# Designing a nanobody against ComFB

The target is competence protein ComFB from Nostocales: MTKNYRNVMEELIIEEVETQVQRLSPKISKNIKVCEVVAFALNRLPPLYATSKRGWQRQMERGKAELQERITITVRQGITAVVKDPLASGIPLNFEEENAALMAMDKLRNLLQQENLSWDNLAESVEETLLETARGHITWRRGGDEDSFDWESYPQHQM

The starting nanobody, numbered sequentially rather than by an antibody scheme: QVQLVESGGGLVQAGDSLRLSCAASGRTASLLNVGWFRQALGKEREFVAVIYHISGETYYTDSVKGRFTISRDNAKNTVYLQMNSLKPEDTAVYYCARVKLGPFDDDDMLEFATYWGQGTQVTVSS

Structure prediction before any mutation:
């Protein structure tokens, strides 16, 4: 399920961070954890959510027109805070496990020949495949070490 | 100043797999939403996949769903495109780019793309 709302302030803040970091000497900016600056600013500025393409454009225009000065000041404060205490952040968020799960699901879709496979229907799909294999409606071919595992379906009703 | 560099392209046979890499450098590289795009000979550049840096959310064009997987290694500031079950129709120059936060429409992804890499050729023979 894809989240259908987005905070336009994320993009406006990221753009401002890019602008301000670019103006800093590399010696200062090299060790700035820029995600910490973005989080600092997001926590101190009002959100502007949108749920559509048209709403996104309107909220971007509103944010630029009404909040840009506050964004600029808040990002500068965030950079200063991060520079003064670069070790204050906790353990960074790790998305590696999420990506591994997505890769595993893609492999299962390929293995089971089901492009619509999802976490919601995974157990049912596996159960059906096992039943069809037991009934002789699906057979598997052996391959070499580099071959992918092949599915071959032999519907019993083929007669 | 952010730079994106693709690698990992090559010549493979239909059904093979390849893994492309997009290495990001620059002081704000860790903030990037990174997308993969491709351009076949004589065709317009088209969106393939994107990964959003904060949420880890991914989005794919329909023609690659179930075959391609985008992922990120945050320690290396590198985004990968794992391409499985390759078809001759996947033959193209593949580019990575920064994608601004916005709608998920394929046409919108191309419009929001900046910081284009140089591209890497993928050729899938039948």
């Amino acid at each position: 399920m894809t989240k259908n709302y987005r905070n336009v302030m994320e993009e406006l803040i990221i753009e401002e961070v890019e602008t301000q970091v670019q103006r800093l000497s590399p010696k200062i900016s090299k060790n700035i954890k820029v995600c910490e600056v973005v989080a600092f600013a997001l926590n101190r500025l009002p959100p502007l959510y949108a749920t559509s393409k048209r709403g996104w454009q309107r909220q971007m225009e509103r944010g630029k027109a009404e909040l840009q000065e506050r964004i600029t000041i808040t990002v500068r404060q965030g950079i200063t805070a991060v520079v003064k205490d670069p070790l204050a952040s906790g353990i960074p968020l790790n998305f590696e496990e999420e990506n591994a799960a997505l890769m595993a699901m893609d492999k299962l879709r390929n293995l089971l020949q089901q492009e619509n496979l999802s976490w919601d229907n995974l157990a049912e799909s596996v159960e059906e495949t096992l039943l069809e294999t037991a009934r002789g409606h699906i057979t598997w071919r052996r391959g070499g070490d580099e071959d992918s595992f092949d599915w071959e379906s032999y519907p019993q009703h083929q007669m | 100043q952010v730079q994106l560099v693709e690698s990992g392209g090559g010549l493979v046979q239909a059904g093979d797999s390849l893994r492309l890499s997009c290495a990001a450098s620059g002081r704000t590289a860790s903030l990037l939403n990174v997308g993969w795009f491709r351009q076949a000979l004589g065709k317009e550049r088209e969106f393939v996949a994107v990964i959003y840096h904060i949420s880890g959310e991914t989005y794919y064009t329909d023609s690659v769903k179930g075959r391609f997987t985008i992922s990120r290694d945050n320690a290396k500031n590198t985004v990968y495109l794992q391409m499985n079950s390759l078809k001759p129709e996947d033959t193209a120059v593949y580019y990575c780019a920064r994608v601004k936060l916005g709608p998920f429409d394929d046409d919108d992804m191309l419009e929001f793309a900046t910081y284009w890499g140089q591209g890497t050729q993928v050729t899938v023979s039948s």

Every structure and outcome here comes from a prediction model, and none has been measured in an assay.

1. What does T28K/Y52D do to the starting design? The binder's T28, in CDR1, rests against the target's E18 and V21, while Y52, in CDR2, only grazes the target's R6. The mutant ranks worse and is dropped. Both new charges look complementary to nearby target residues, but the model cannot place the binder confidently, so there is no sign that either pairing forms.

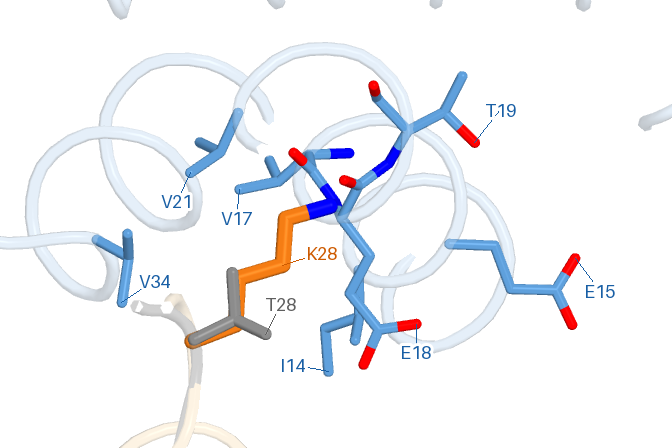
T28K overlaid on the earlier pose near the target's E18 and V21, with the old side chain gray, the new one orange and target residues blue. Each close-up shows one of several predicted models, with close polar atoms joined by dashes; the discussion ignores those that don't recur across predictions.

2. How does G56S/R98P fare? The binder's G56, in CDR2, has no steady partner, and R98, in CDR3, forms salt bridges with the target's E11 and E18. The pair is expected to reduce affinity, and no reliable pose emerges. Proline removes the positive charge facing these glutamates and constrains the backbone, either of which could explain the result.

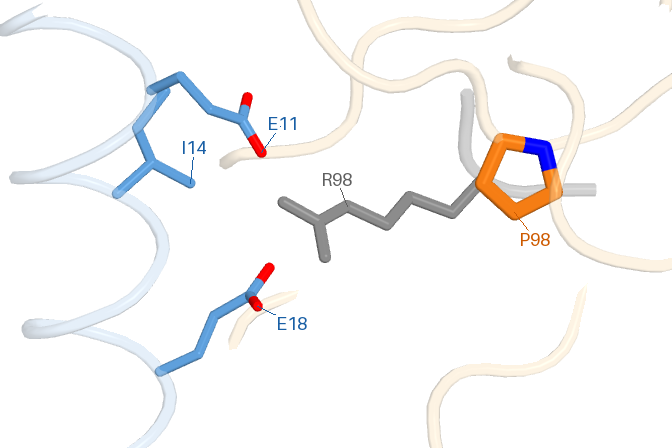
R98P beside the target's E11, I14 and E18.

3. What about K100H/P103Q, both in CDR3? The binder's K100 lies along the target's E11, and P103 sits against its K53 and W56. By the model, this mutant is less likely to bind, and its placement is uncertain. Histidine is shorter than lysine and mostly neutral, while glutamine lacks proline's rigid ring, so both charge and loop shape may suffer.

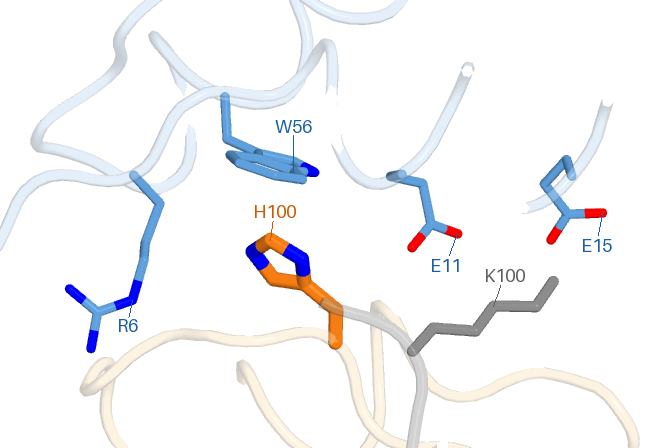
K100H with the target's R6, E11, E15 and W56.

4. What happens in CDR1 with R27I/L31W? The binder's R27 hydrogen bonds to the target's S29 and to the backbone of V21, Q22 and L24. Its L31 nestles among the target's I14, V34 and V38. The mutant ranks worse, with no dependable pose, and the starting design stays. Isoleucine cannot make arginine's side-chain hydrogen bonds, and tryptophan may be too large for that hydrophobic patch.

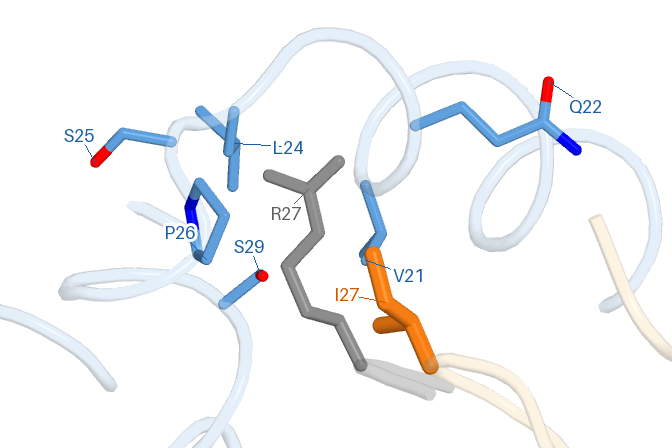
R27I near the target's V21, Q22, L24 and S29.

5. Does V34L/T58I matter? Neither the binder's V34, in CDR1, nor its T58, in CDR2, has a steady contact with the target. The pair is expected to enhance affinity and becomes the best design so far. The new residues make no steady contact either, but in CDR3, P103 now reaches the target's T51 and S52, and F104 gains a backbone hydrogen bond to its T2. Any benefit is probably indirect, perhaps through how the loops are supported.

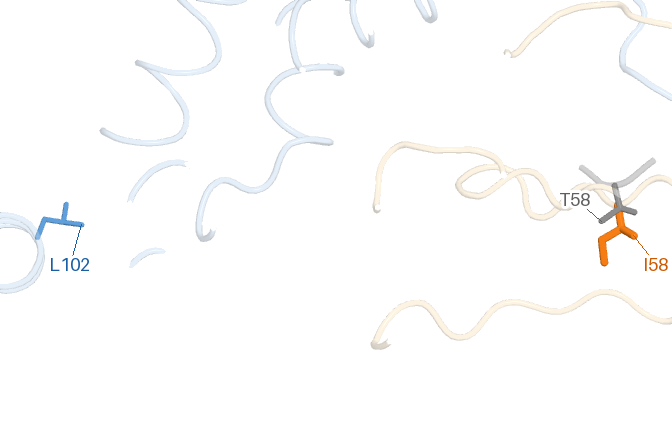
T58I with the target's L102.

6. How does L31H/E57D compare with this design? The binder's L31 touches the target's I14, V34, C35 and V38, while E57, in CDR2, lies against its K3 and forms a salt bridge with R6. The substitutions are expected to hurt greatly, and the model finds no convincing pose. Histidine brings a polar ring to a greasy surface, and the shorter aspartate may fall short of R6.

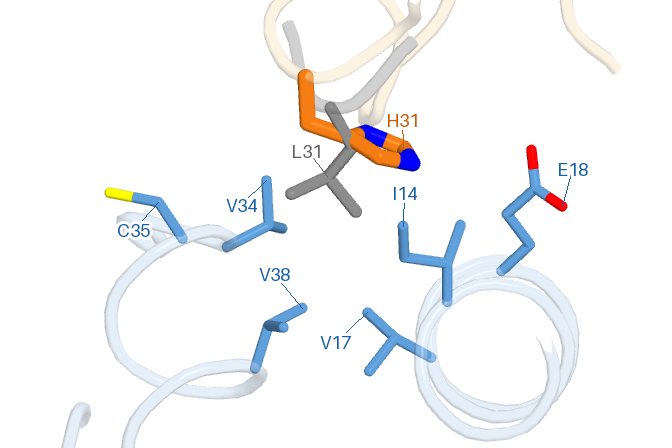
L31H overlaid on the earlier pose, among the target's I14, V34, C35 and V38.

7. What comes of L31W/L101F? The binder's L31 occupies the same hydrophobic patch. Its L101, in CDR3, contacts the target's R6, E10 and E11, with a backbone hydrogen bond to E11. This mutant ranks far worse and cannot be placed with confidence. Crowding by the larger rings is plausible. Both mutants carrying W31 lose a reliable pose, though each has a second substitution.

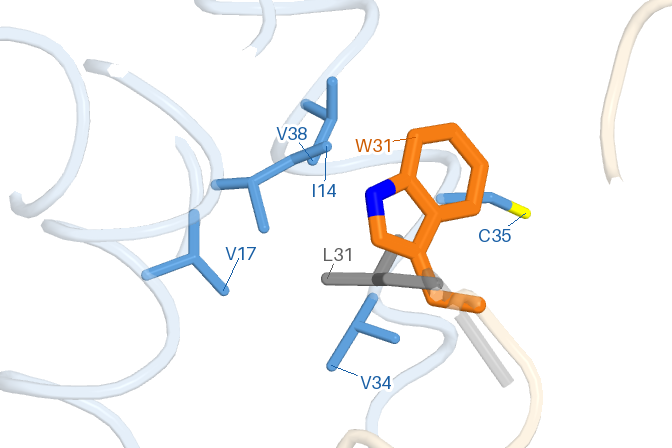
L31W overlaid on the earlier pose, by the target's I14, V17, V34 and V38.

8. And L31F/F112M? Here the change at the binder's L31 comes with one at F112, a CDR3 residue that leans on the target's K53. Predicted affinity falls. F31 touches the target's E18 and V34 but leaves I14, C35 and V38, and M112 has no steady partner. The binder's R27 also slips from the target's V21 and S29 toward P26, suggesting that CDR1 shifts to accommodate the ring.

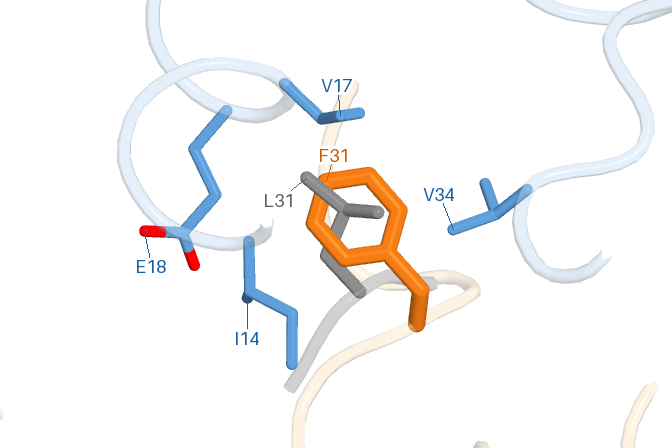
L31F near the target's I14, V17, E18 and V34, with the old binder overlaid on the new pose.

9. What does G102M/P103F do in CDR3? The binder's G102 only brushes the target's T2, R6 and W56, while P103 contacts R6, T51, S52 and W56. The mutant ranks worse. M102 meets W56 and makes a backbone hydrogen bond to R6, and F103 extends to the target's Y5 and A50. However, the binder's E57 loses its packing against the target's K3, and Y59 loses M1. A bulkier CDR3 may gain its contacts at CDR2's expense.

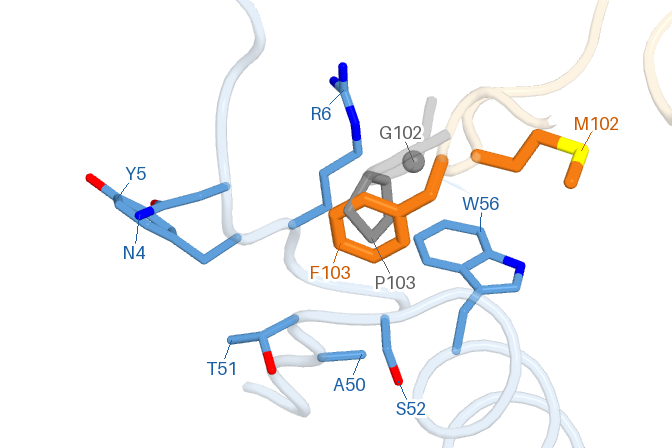
G102M and P103F among the target's Y5, R6, A50, T51, S52 and W56.

10. How does the model treat R27A/L31F? The binder's R27 lies against the target's V21 and S29, hydrogen bonding to S29 and the L24 backbone, and L31 sits in its usual patch. The pair is expected to reduce affinity, so V34L/T58I remains the best design so far. The pose moves, A27 hardly reaches V21, and F31 settles on the target's V17, E18 and V34. As before, phenylalanine gives up I14, C35 and V38, which hints at a poor fit.

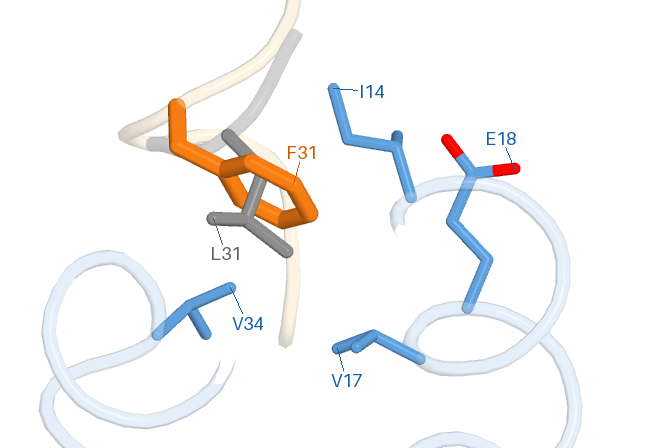
L31F beside the target's I14, V17, E18 and V34, with the old binder overlaid on the new pose.

11. What is the effect of L31V/D106L? The binder's L31 contacts the target's I14, V34, C35 and V38, and D106, in CDR3, touches its M1. The mutant ranks far better and is carried forward. V31 keeps the patch apart from V38, while L106 has no steady contact. Elsewhere, the binder's L101 gains the target's W56 and P103 makes a backbone hydrogen bond to R6, though K100 loses a salt bridge to E15. Removing an acid may help CDR3 settle, but the contacts do not clearly explain so large a gain.

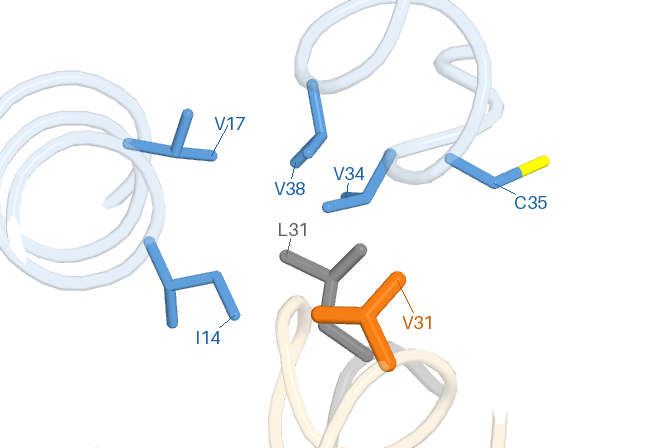
L31V among the target's I14, V17, V34, C35 and V38.

12. Where does I54F/G102I lead? The binder's I54, in CDR2, has no steady partner, and G102 skims the target's K53 and W56. By the model, the mutant is much less likely to bind. F54 reaches the target's V38, and I102 touches T2 and makes a backbone hydrogen bond to R6. Meanwhile, the binder's Y52 loses R6, and E57 moves its salt bridge from R6 to K3. Both mutants that replace G102 rank lower, so the loop may need glycine's small size or flexibility.

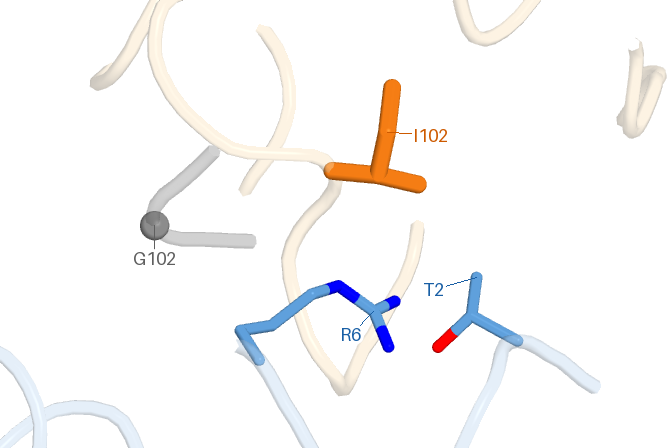
G102I with the target's T2 and R6, the old binder overlaid on the new pose.

13. What changes with Y59F/L101T? The binder's Y59, in CDR2, rests on the target's M1 and T2 and hydrogen bonds to the backbone of M1 and K3. Its L101 contacts the target's E10 and W56, with a backbone hydrogen bond to R6. The pair is expected to hurt. F59 keeps only its packing with M1, and T101 touches R6 and W56 but loses E10 and the hydrogen bond. Tyrosine's hydroxyl and leucine's reach may both matter.

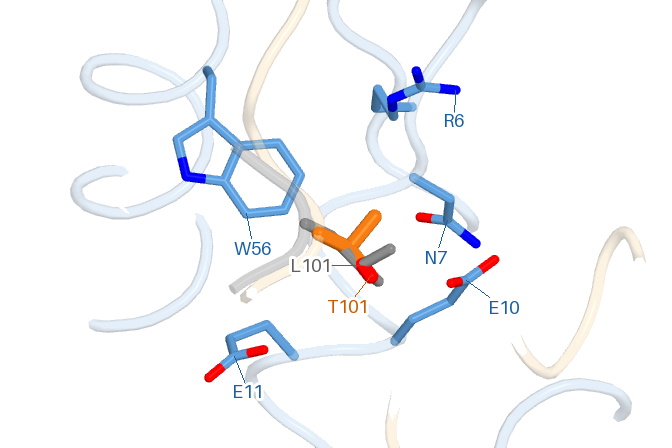
L101T near the target's R6, E10, E11 and W56.

14. How does R27L/F104N turn out? The binder's R27 lies against the target's V21 and S29. Its F104, in CDR3, is surrounded by the target's N4 to R6, A50 to K53, and W56, and makes a backbone hydrogen bond to T2. Predicted affinity drops sharply. The pose shifts, with L27 still touching V21 and S29, while N104 hydrogen bonds to R6 and the K3 backbone but leaves most of the pocket. Losing the ring's broad packing is the likelier cause.

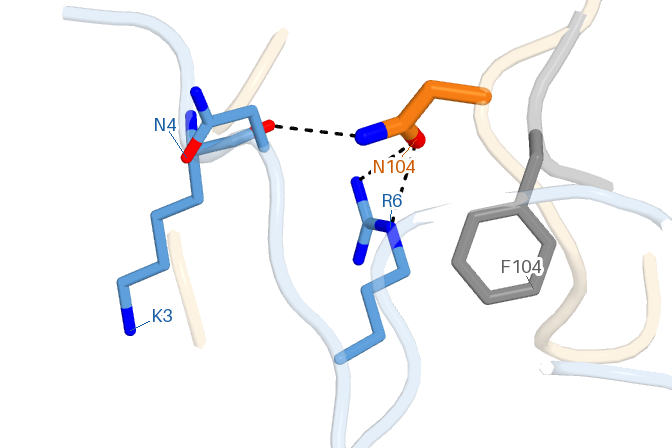
F104N by the target's K3, N4 and R6, with the old binder overlaid on the new pose.

15. What about V31L/Y115K? The binder's V31 touches the target's I14, V34 and C35, and Y115, at the end of CDR3, hydrogen bonds to its E18. The mutant ranks better and becomes the best design so far. The restored L31 contacts the target's I14, V17, V34 and V38. K115 forms a salt bridge with E18, as R98 now does too, and K100 regains E15. Added positive charge plausibly suits this acidic helix, though the leucine may share the credit.

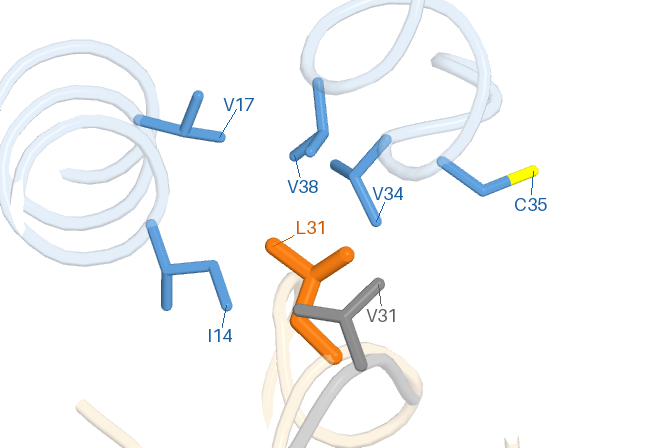
V31L among the target's I14, V17, V34, C35 and V38.

16. What follows from L32D/L106W? The binder's L32, in CDR1, lightly touches the target's I14 and E18, and L106 now rests on its M1. The pair is expected to reduce affinity greatly. D32 puts a negative charge near E18, and W106 only grazes M1. The binder's K100 loses its salt bridge to E15, and L101 its backbone hydrogen bond to R6. Repulsion from the acidic helix is a plausible contributor.

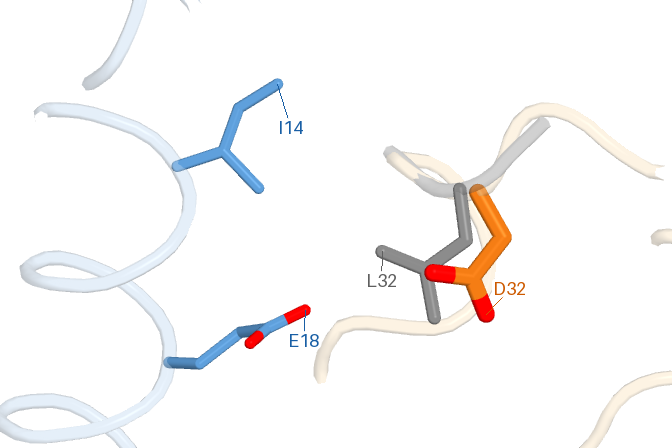
L32D next to the target's I14 and E18.

17. How does L32K/F104Y compare? The binder's L32 sits at the edge of the target's I14 and E18, while F104 fills the pocket lined by the target's N4 to R6, A50 to S52, and W56. The mutant ranks far worse, and the model cannot settle on a pose. The pocket may have no room for a hydroxyl. Alternatively, since mutants with either charge at position 32 fare poorly, that leucine may help hold CDR1 in shape.

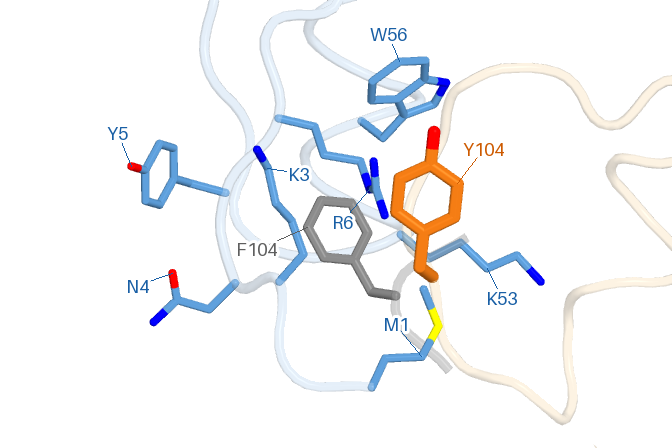
F104Y overlaid on the earlier pose, near the target's N4, Y5, R6, K53 and W56.

The best design overall is mutant 15, which differs from the start by V34L/T58I/D106L/Y115K. It ranks far better than the starting nanobody and has a confidently predicted interface.

Its sequence is: QVQLVESGGGLVQAGDSLRLSCAASGRTASLLNLGWFRQALGKEREFVAVIYHISGEIYYTDSVKGRFTISRDNAKNTVYLQMNSLKPEDTAVYYCARVKLGPFDLDDMLEFATKWGQGTQVTVSS

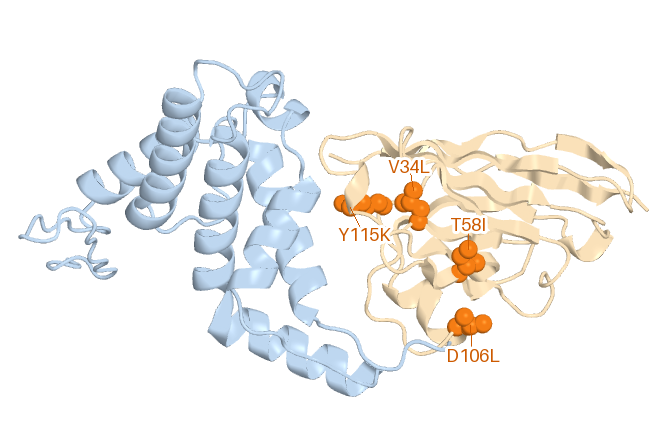
The final complex, with the target pale blue, the binder pale orange and side chains that differ from the start as orange spheres.

What does ComFB want from a binder? Every mutant paired two substitutions, so the lessons for single positions are inferences. The predictions favor positive side chains at binder positions 98, 100 and 115, facing the target's E11, E15 and E18. They favor leucine or valine at 31 for the hydrophobic patch around the target's I14 and V34, and phenylalanine at 104 for the pocket between its N-terminal loop and W56. Leucine at 101 adds packing against the target's E10 and W56, and keeping G102 and P103 probably preserves the shape of CDR3.

Around this core, the favored design has R27 hydrogen bonding near the target's S29, E57 pairing with its R6, and Y59 holding its N-terminal backbone. The binder's D108, E111 and F112 meet the target's K53. Leucine at 34 and 106 and isoleucine at 58 are worth keeping, though their roles are unclear.

The predictions argue against rings at 31, charges at 32, bulk at 102 and polar replacements for F104. They also caution against judging a substitution by its new contacts alone, since several mutants gained some locally while giving up others across the interface.